# Designing a minibinder for NusB

The target is transcription antitermination factor NusB from Mycoplasmopsis.

Target sequence: MEAIKKHKSMRTQRVEIINEIYRTELLEEHFDYQQIIIDNIELTSLQISRLNEIQQRYEFIKKIYGKLINKDWTWDRISPLIRAILINAANEFWSVEPKIVINEAIEITKMFFGSPELDEIETIDNRLYRFVNALLQNFYKTLLHLEMSTK

Starting binder: NERLRVLASLHFFELIFNGVKSKPNPSREAIEILRYMAENLYPKVKEYFPGYLSLFDEFFREYFGR

Predicted complex (target, then binder):
């Protein structure tokens, strides 16, 4: 695998990780980091590290999102792709500056679902990045609160 | 189950591709990511779901003139 190794942008590395989480959410499986790295020989060492972290934090992240979501929404009603974007971003808060985490998640959401600015019309789907932004802000505030409470 | 995992990835590709197709000015980054996904999925799709290869043909025809 060392003979020919292509550079992957950080954006592409994120999208590939999001794809693995999306498969887990869509198929209602357990996130299995070991199986993922066996199946995908072109993952970078950073991606492998992130997948391991995601597996360890998977249920904790989903519990926090479950508490943050309003009564009229439930976690299971959120699109599996949006859930995957959210889970990947939540894990990154432990290692990456929060402004970078949130910006990347927003840009990835706009890339897949659009935005009113790019589409020149407002739709339910192309406003989804606003939901992602708001939820990630609250997720990070919750992490800070929990960290302060346990110290 | 690798077959189901490949099918899920195909649905991920198709969902995003259909979203990109519906836009007048699709993101260049989204198109490049879709290309990367299609290239990675191609061997497994050929093995498990060869009827879906036309989806990749449509994608490359639309954005790369193939």
């Amino acid at each position: 695998m060392e003979a020919i190794k292509k550079h992957k942008s950080m954006r592409t590395q994120r999208v590939e990780i999001i794809n693995e989480i999306y498969r887990t959410e869509l198929l209602e499986e357990h996130f299995d980091y070991q199986q993922i790295i066996i199946d995908n020989i072109e993952l970078t060492s950073l991606q492998i590290s992130r997948l391991n972290e995601i597996q360890q934090r998977y249920e904790f992240i989903k519990k926090i999102y479950g508490k943050l979501i309003n009564k009229d929404w439930t976690w299971d009603r959120i699109s599996p792709l949006i859930r995957a974007i959210l889970i990947n971003a939540a894990n990154e808060f432990w290692s990456v500056e929060p402004k970078i985490v949130i910006n990347e998640a927003i840009e990835i959401t706009k890339m897949f679902f659009g935005s009113p600015e790019l589409d020149e019309i407002e739709t339910i789907d192309n406003r989804l990045y606003r939901f992602v932004n708001a939820l990630l802000q609250n997720f990070y505030k919750t992490l800070l609160h929990l960290e302060m409470s346990t110290k | 189950n690798e077959r189901l995992r490949v099918l899920a990835s195909l649905h991920f590709f198709e969902l995003i591709f259909n979203g990109v197709k519906s836009k007048p000015n699709p993101s260049r980054e989204a198109i490049e990511i879709l290309r990367y996904m299609a290239e990675n999925l191609y061997p497994k799709v050929k093995e498990y779901f060869p009827g879906y290869l036309s989806l990749f043909d449509e994608f490359f025809r639309e954005y790369f003139g193939r």

All structures and binding outcomes here are computed predictions, not measurements.

## 1. What does L15→T/E29→Y do to the binder?

Prediction: The pair is predicted to be damaging. It shrinks a hydrophobic side chain in helix 1 and replaces an acid in helix 2 with an aromatic ring. Neither the start nor the variant docks reliably, so contacts offer no explanation.

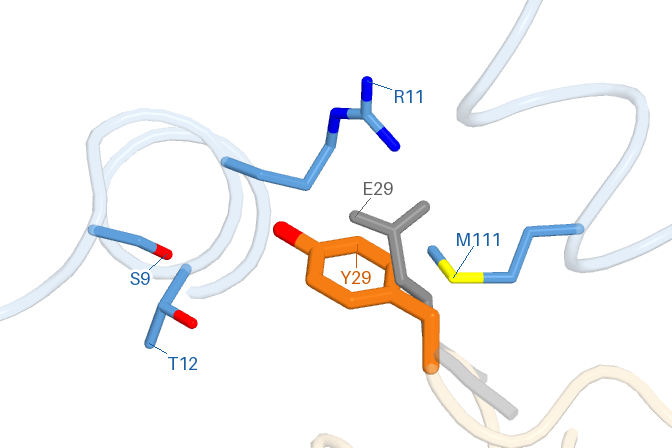
E29→Y near target S9, R11, T12 and M111, with the old side chain gray, the new one orange and target residues blue. The close-ups each come from a single predicted structure, whose polar contacts are dashed; the description keeps to bonds found in a majority of the models.

## 2. How does A8→E affect binding?

Prediction: Predicted binding is reduced. The swap adds bulk and negative charge to helix 1, but the binder's placement remains too uncertain to show why that matters.

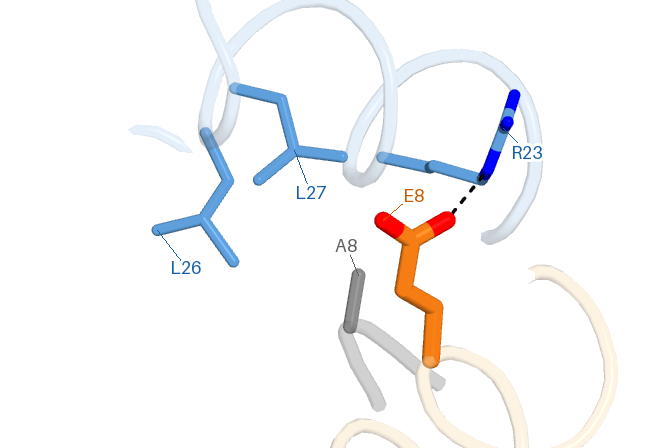
A8→E with target R23, L26 and L27.

## 3. What follows from I16→K?

Prediction: The swap is computed to be unfavorable. Lysine puts a charge where helix 1 had a hydrophobic group, and there is still no dependable complex to interpret.

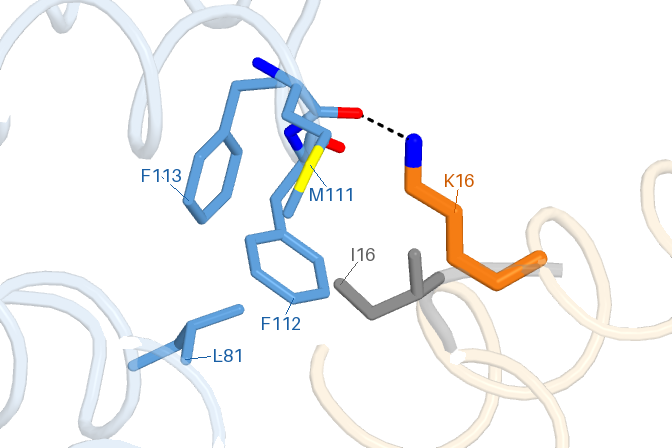
I16→K with target L81, M111, F112 and F113.

## 4. How does K23→I/P24→T/E29→R fare?

Prediction: Together, these swaps are predicted to be damaging. They remove a charge and a rigid proline from the binder's loop and reverse a charge in helix 2. With docking unresolved, none can be singled out.

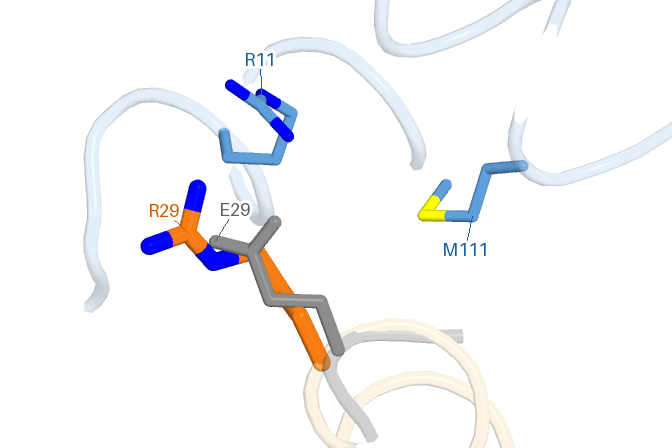
E29→R with target R11 and M111.

## 5. What is the effect of L4→K/S9→N/A30→G?

Prediction: Predicted binding is essentially unchanged. Helix 1 gains a charge and an amide, and helix 2 loses a methyl group, yet no trustworthy pose emerges. The starting design remains the current lead.

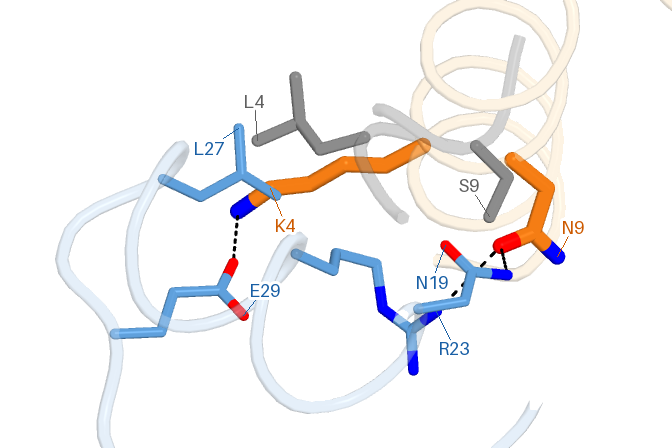
S9→N and L4→K with target N19, R23, L27 and E29.

## 6. What happens with G19→Q?

Prediction: The swap is predicted to be advantageous, and the binder now takes a defined position. Where helix 1 had no side chain, Q19 rests against target F112 and F113 and hydrogen-bonds to the F112 backbone. Its reach may help seat the helix, and glutamine also favors helical structure more than glycine does. This variant becomes the current lead.

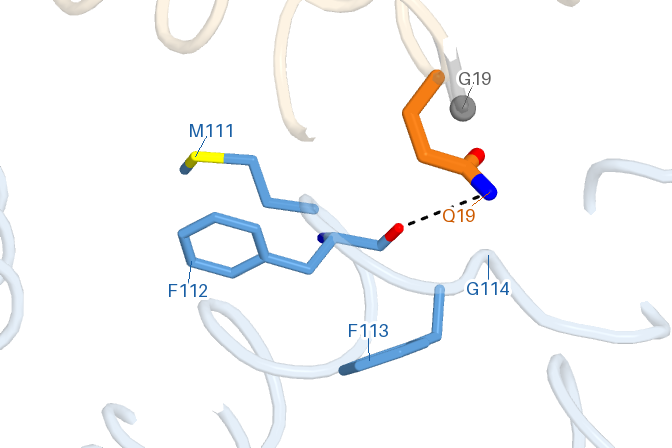
G19→Q with target M111, F112, F113 and G114.

## 7. How does the binder respond to K23→R?

Prediction: Arginine is predicted to be tolerated, with no clear gain. The loop trades its salt bridge to target D119 for a hydrogen bond to the target's M111 backbone and contact with its F113, G114 and D119. Other contacts shift, and binder Q19 loses its hydrogen bond. Gains and losses may cancel, and the current lead keeps K23.

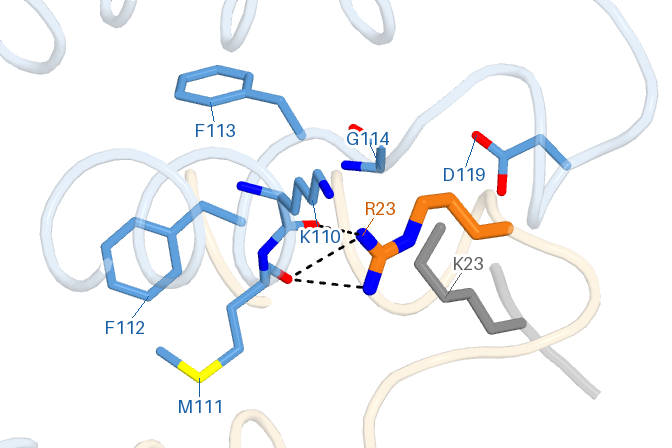
K23→R with target K110, M111, F112, F113, G114 and D119.

## 8. What comes of R5→A/A8→S/F12→Y?

Prediction: This helix 1 combination is computed to be unfavorable. Binder position 5 loses its salt bridge to target E29 and its backbone hydrogen bond to target R23, while S8 still touches that arginine. Binder Y12 keeps the phenylalanine's neighbors and adds a hydrogen bond to the target's V15 backbone, but binder S9 and Q19 lose theirs. The lost polar links may outweigh the new one, though no swap is isolated.

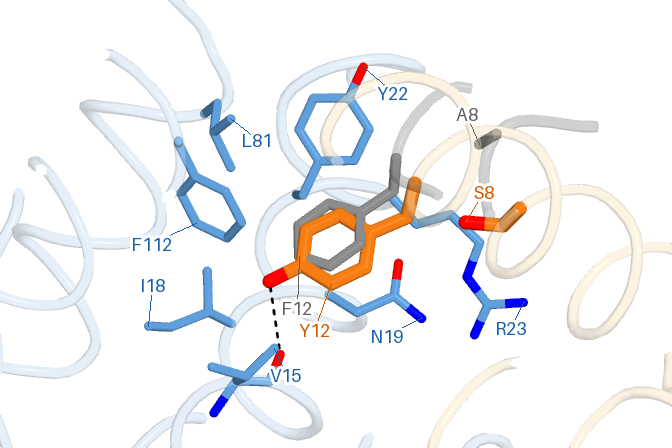
F12→Y and A8→S with target V15, I18, N19, Y22, R23, L81 and F112.

## 9. Where does I16→M/N40→S lead?

Prediction: Predicted binding is greatly improved. Binder I16 touched target F112, whereas the longer, more flexible M16 also reaches target M111. In helix 2, binder position 40 only grazes the target before and after. Binder Q19 and E29 gain contact with target M111, while binder A30 loses it and Q19 gives up its hydrogen bond.

A closer hydrophobic fit around target M111 is a plausible cause, although the swaps are not separated. Both enter the current lead.

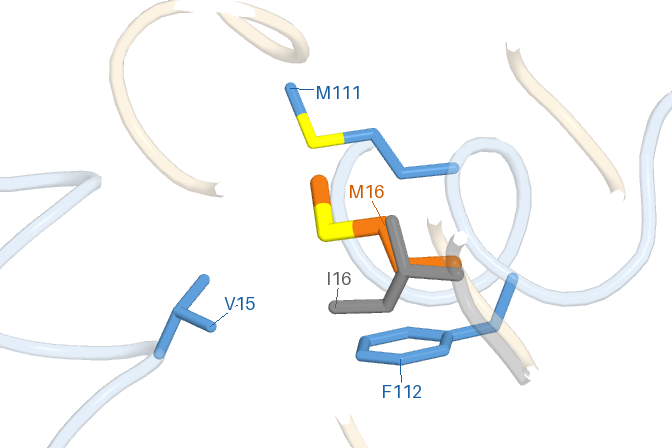
I16→M with target V15, M111 and F112.

## 10. What does F12→Q/K44→M do?

Prediction: The pair is predicted to be severely damaging, and the binder no longer docks reliably. Binder F12 sat among target V15, I18, N19, Y22, L81 and F112, a largely hydrophobic pocket that a polar amide should fill poorly. Binder K44, in helix 2, merely brushed target D39. Losing the ring is the likelier cause, but it is not tested alone.

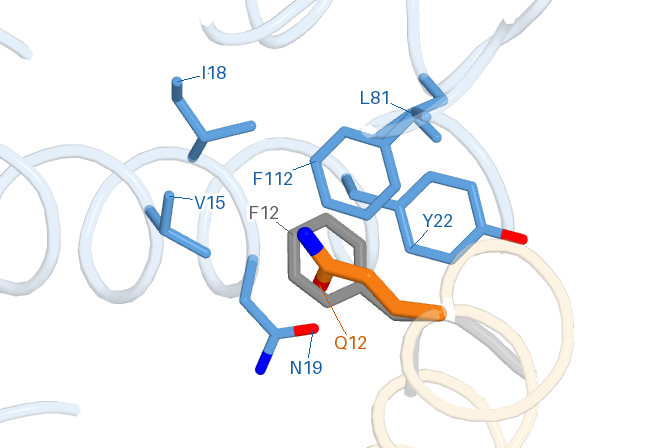
F12→Q with target V15, I18, N19, Y22, L81 and F112.

## 11. How does L15→Q/E29→D/Y36→V fare?

Prediction: The combination is computed to be favorable. Binder L15 made only faint contact, whereas Q15 hydrogen-bonds to target Y22 and leans on target F112. The shorter binder D29 keeps the salt bridge to target R11 but leaves target M111, which binder A30 now touches again. Binder V36 retains contact with target T12 and drops target K8.

A polar group may suit the pocket's rim, though the credit cannot be divided. This variant becomes the current lead.

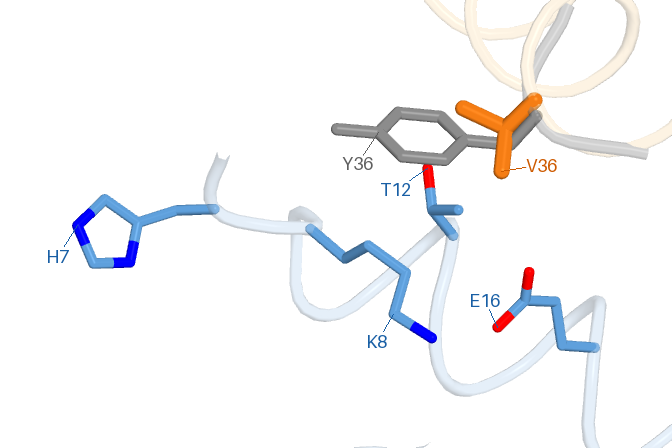
Y36→V with target H7, K8, T12 and E16.

## 12. What is the effect of R35→E?

Prediction: Predicted binding is about the same. Neither side chain at this helix 2 position makes lasting contact with the target, which probably explains the indifference to charge reversal. The current lead keeps R35.

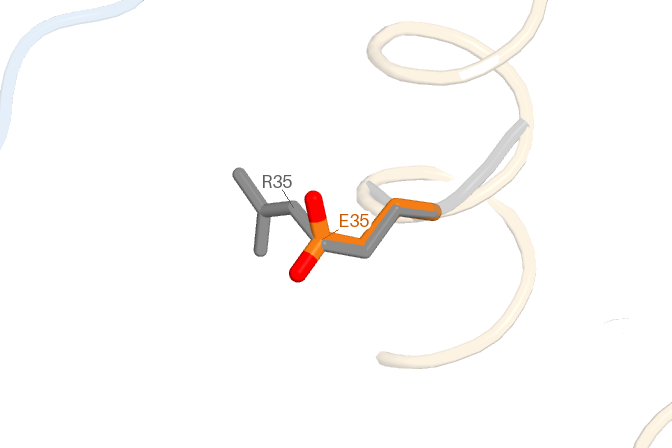
R35→E, with no target residue close enough to be drawn.

## 13. What follows from M37→L?

Prediction: This swap is predicted to be advantageous. Binder M37 skims target V15, and L37 adds only faint contact with target E16 and N19. Those contacts hardly explain the gain, so leucine may instead steady helix 2 within the binder. L37 joins the current lead.

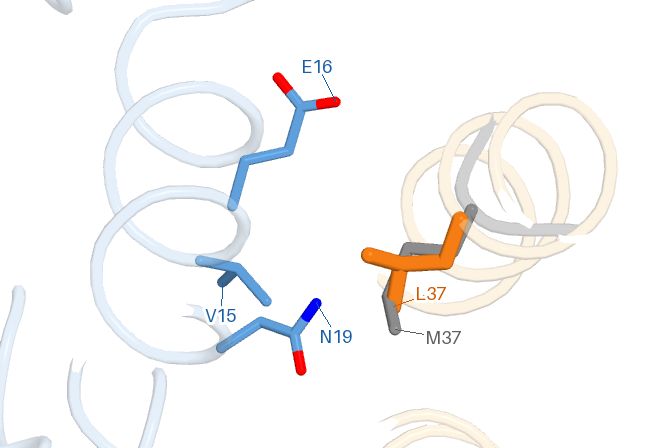
M37→L with target V15, E16 and N19.

## 14. How does H11→L affect binding?

Prediction: Leucine is predicted to be tolerated, without benefit. Like the histidine, it just grazes target Y22, and it also brushes target L26. Binder Q15 exchanges its hydrogen bond to target Y22 for contact with target L81, suggesting that this bond is replaceable. The current lead keeps H11.

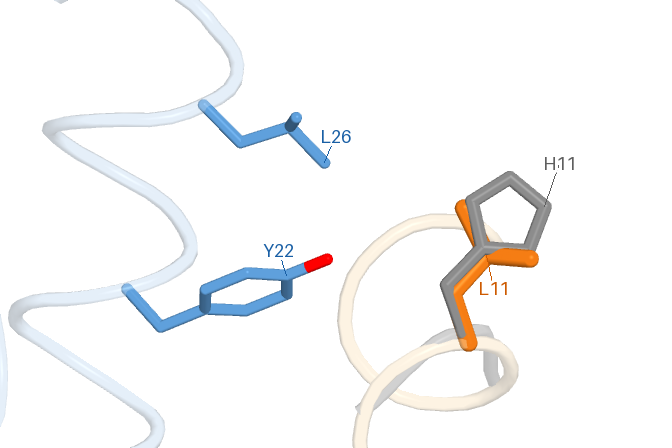
H11→L with target Y22 and L26.

## 15. What happens with E32→D?

Prediction: Predicted binding is effectively unchanged. Shortening this helix 2 acid removes only a marginal contact with target T12, which probably contributed little. The current lead keeps E32.

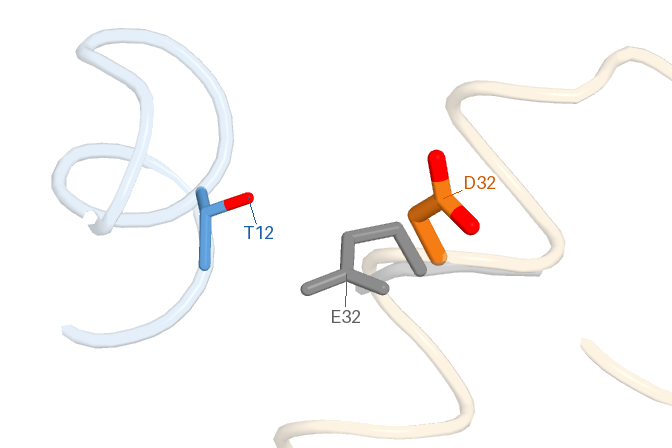
E32→D with target T12.

## 16. How does the binder respond to I33→M?

Prediction: The swap is computed to be strongly unfavorable, and the pose becomes uncertain. Binder I33, in helix 2, nestled against target T12, V15 and M111. Methionine is also hydrophobic, so the site seems to need isoleucine's compact, branched shape. The current lead keeps I33.

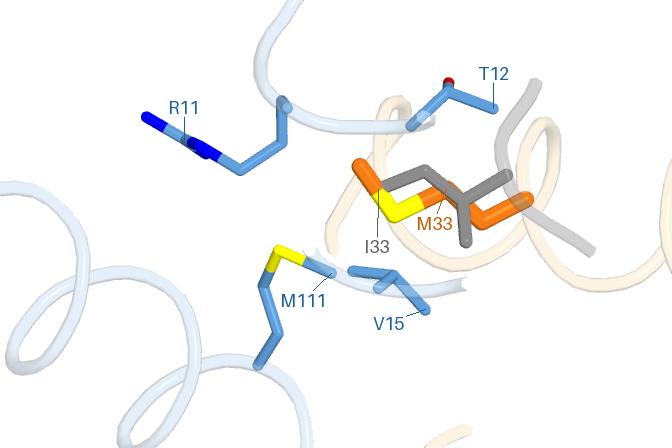
I33→M with target R11, T12, V15 and M111.

## 17. What comes of N25→H/R35→E/V36→H?

Prediction: The set is predicted to be tolerated, with no clear change. Binder positions 25, in the loop, and 35 stay clear of the target. Binder H36 keeps contact with target T12, reaches target K8 and hydrogen-bonds to the target's H7 backbone. Binder E32 gains hydrogen bonds to target S9 and T12. Such peripheral bonds may merely replace bonds to water, and the current lead stands.

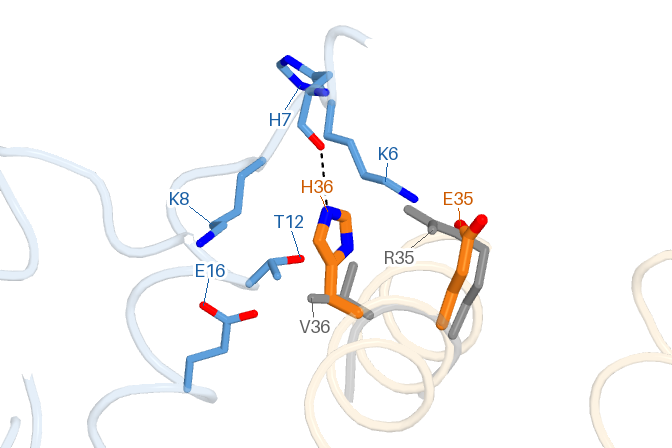
V36→H and R35→E with target K6, H7, K8, T12 and E16.

## Which design comes out best?

Variant 13 is the overall best, carrying L15→Q/I16→M/G19→Q/E29→D/Y36→V/M37→L/N40→S. Its predicted binding is greatly improved over the start, and its interface is modelled with confidence.

Final binder: NERLRVLASLHFFEQMFNQVKSKPNPSRDAIEILRVLAESLYPKVKEYFPGYLSLFDEFFREYFGR

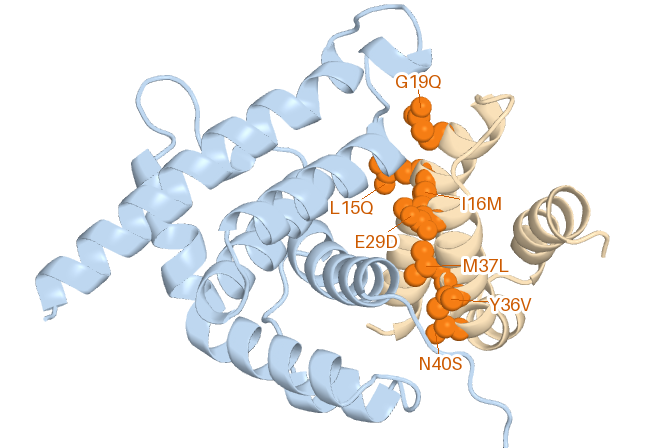
The final complex, with the target pale blue, the binder pale orange and side chains that differ from the start as orange spheres.

## What does this target want from a binder?

The predictions favor a hydrophobic center: an aromatic ring at binder position 12 in the pocket lined by target V15, I18, Y22, L81 and F112, and a branched isoleucine at 33 against target T12, V15 and M111. Beside these, they favor a flexible methionine at binder position 16 and glutamine at 19, both meeting target M111 and F112. Glutamine at 15 suits the rim, and leucine is preferred to methionine at 37. The support for binder F12, Q15 and M16 comes from combined swaps.

Around that center, the best model pairs binder R5 with target E29, binder K23 with target D119, and binder D29 with target R11. Binder positions 11, 25, 32 and 35 accept the replacements tried, and extra hydrogen bonds at the edge bring no clear predicted gain.

The predictions argue against methionine at binder position 33 and, less firmly, against glutamine at 12 or stripping the arginine from 5. Glutamate at 8 and lysine at 16 are also disfavored, though only tested in a binder with no settled pose.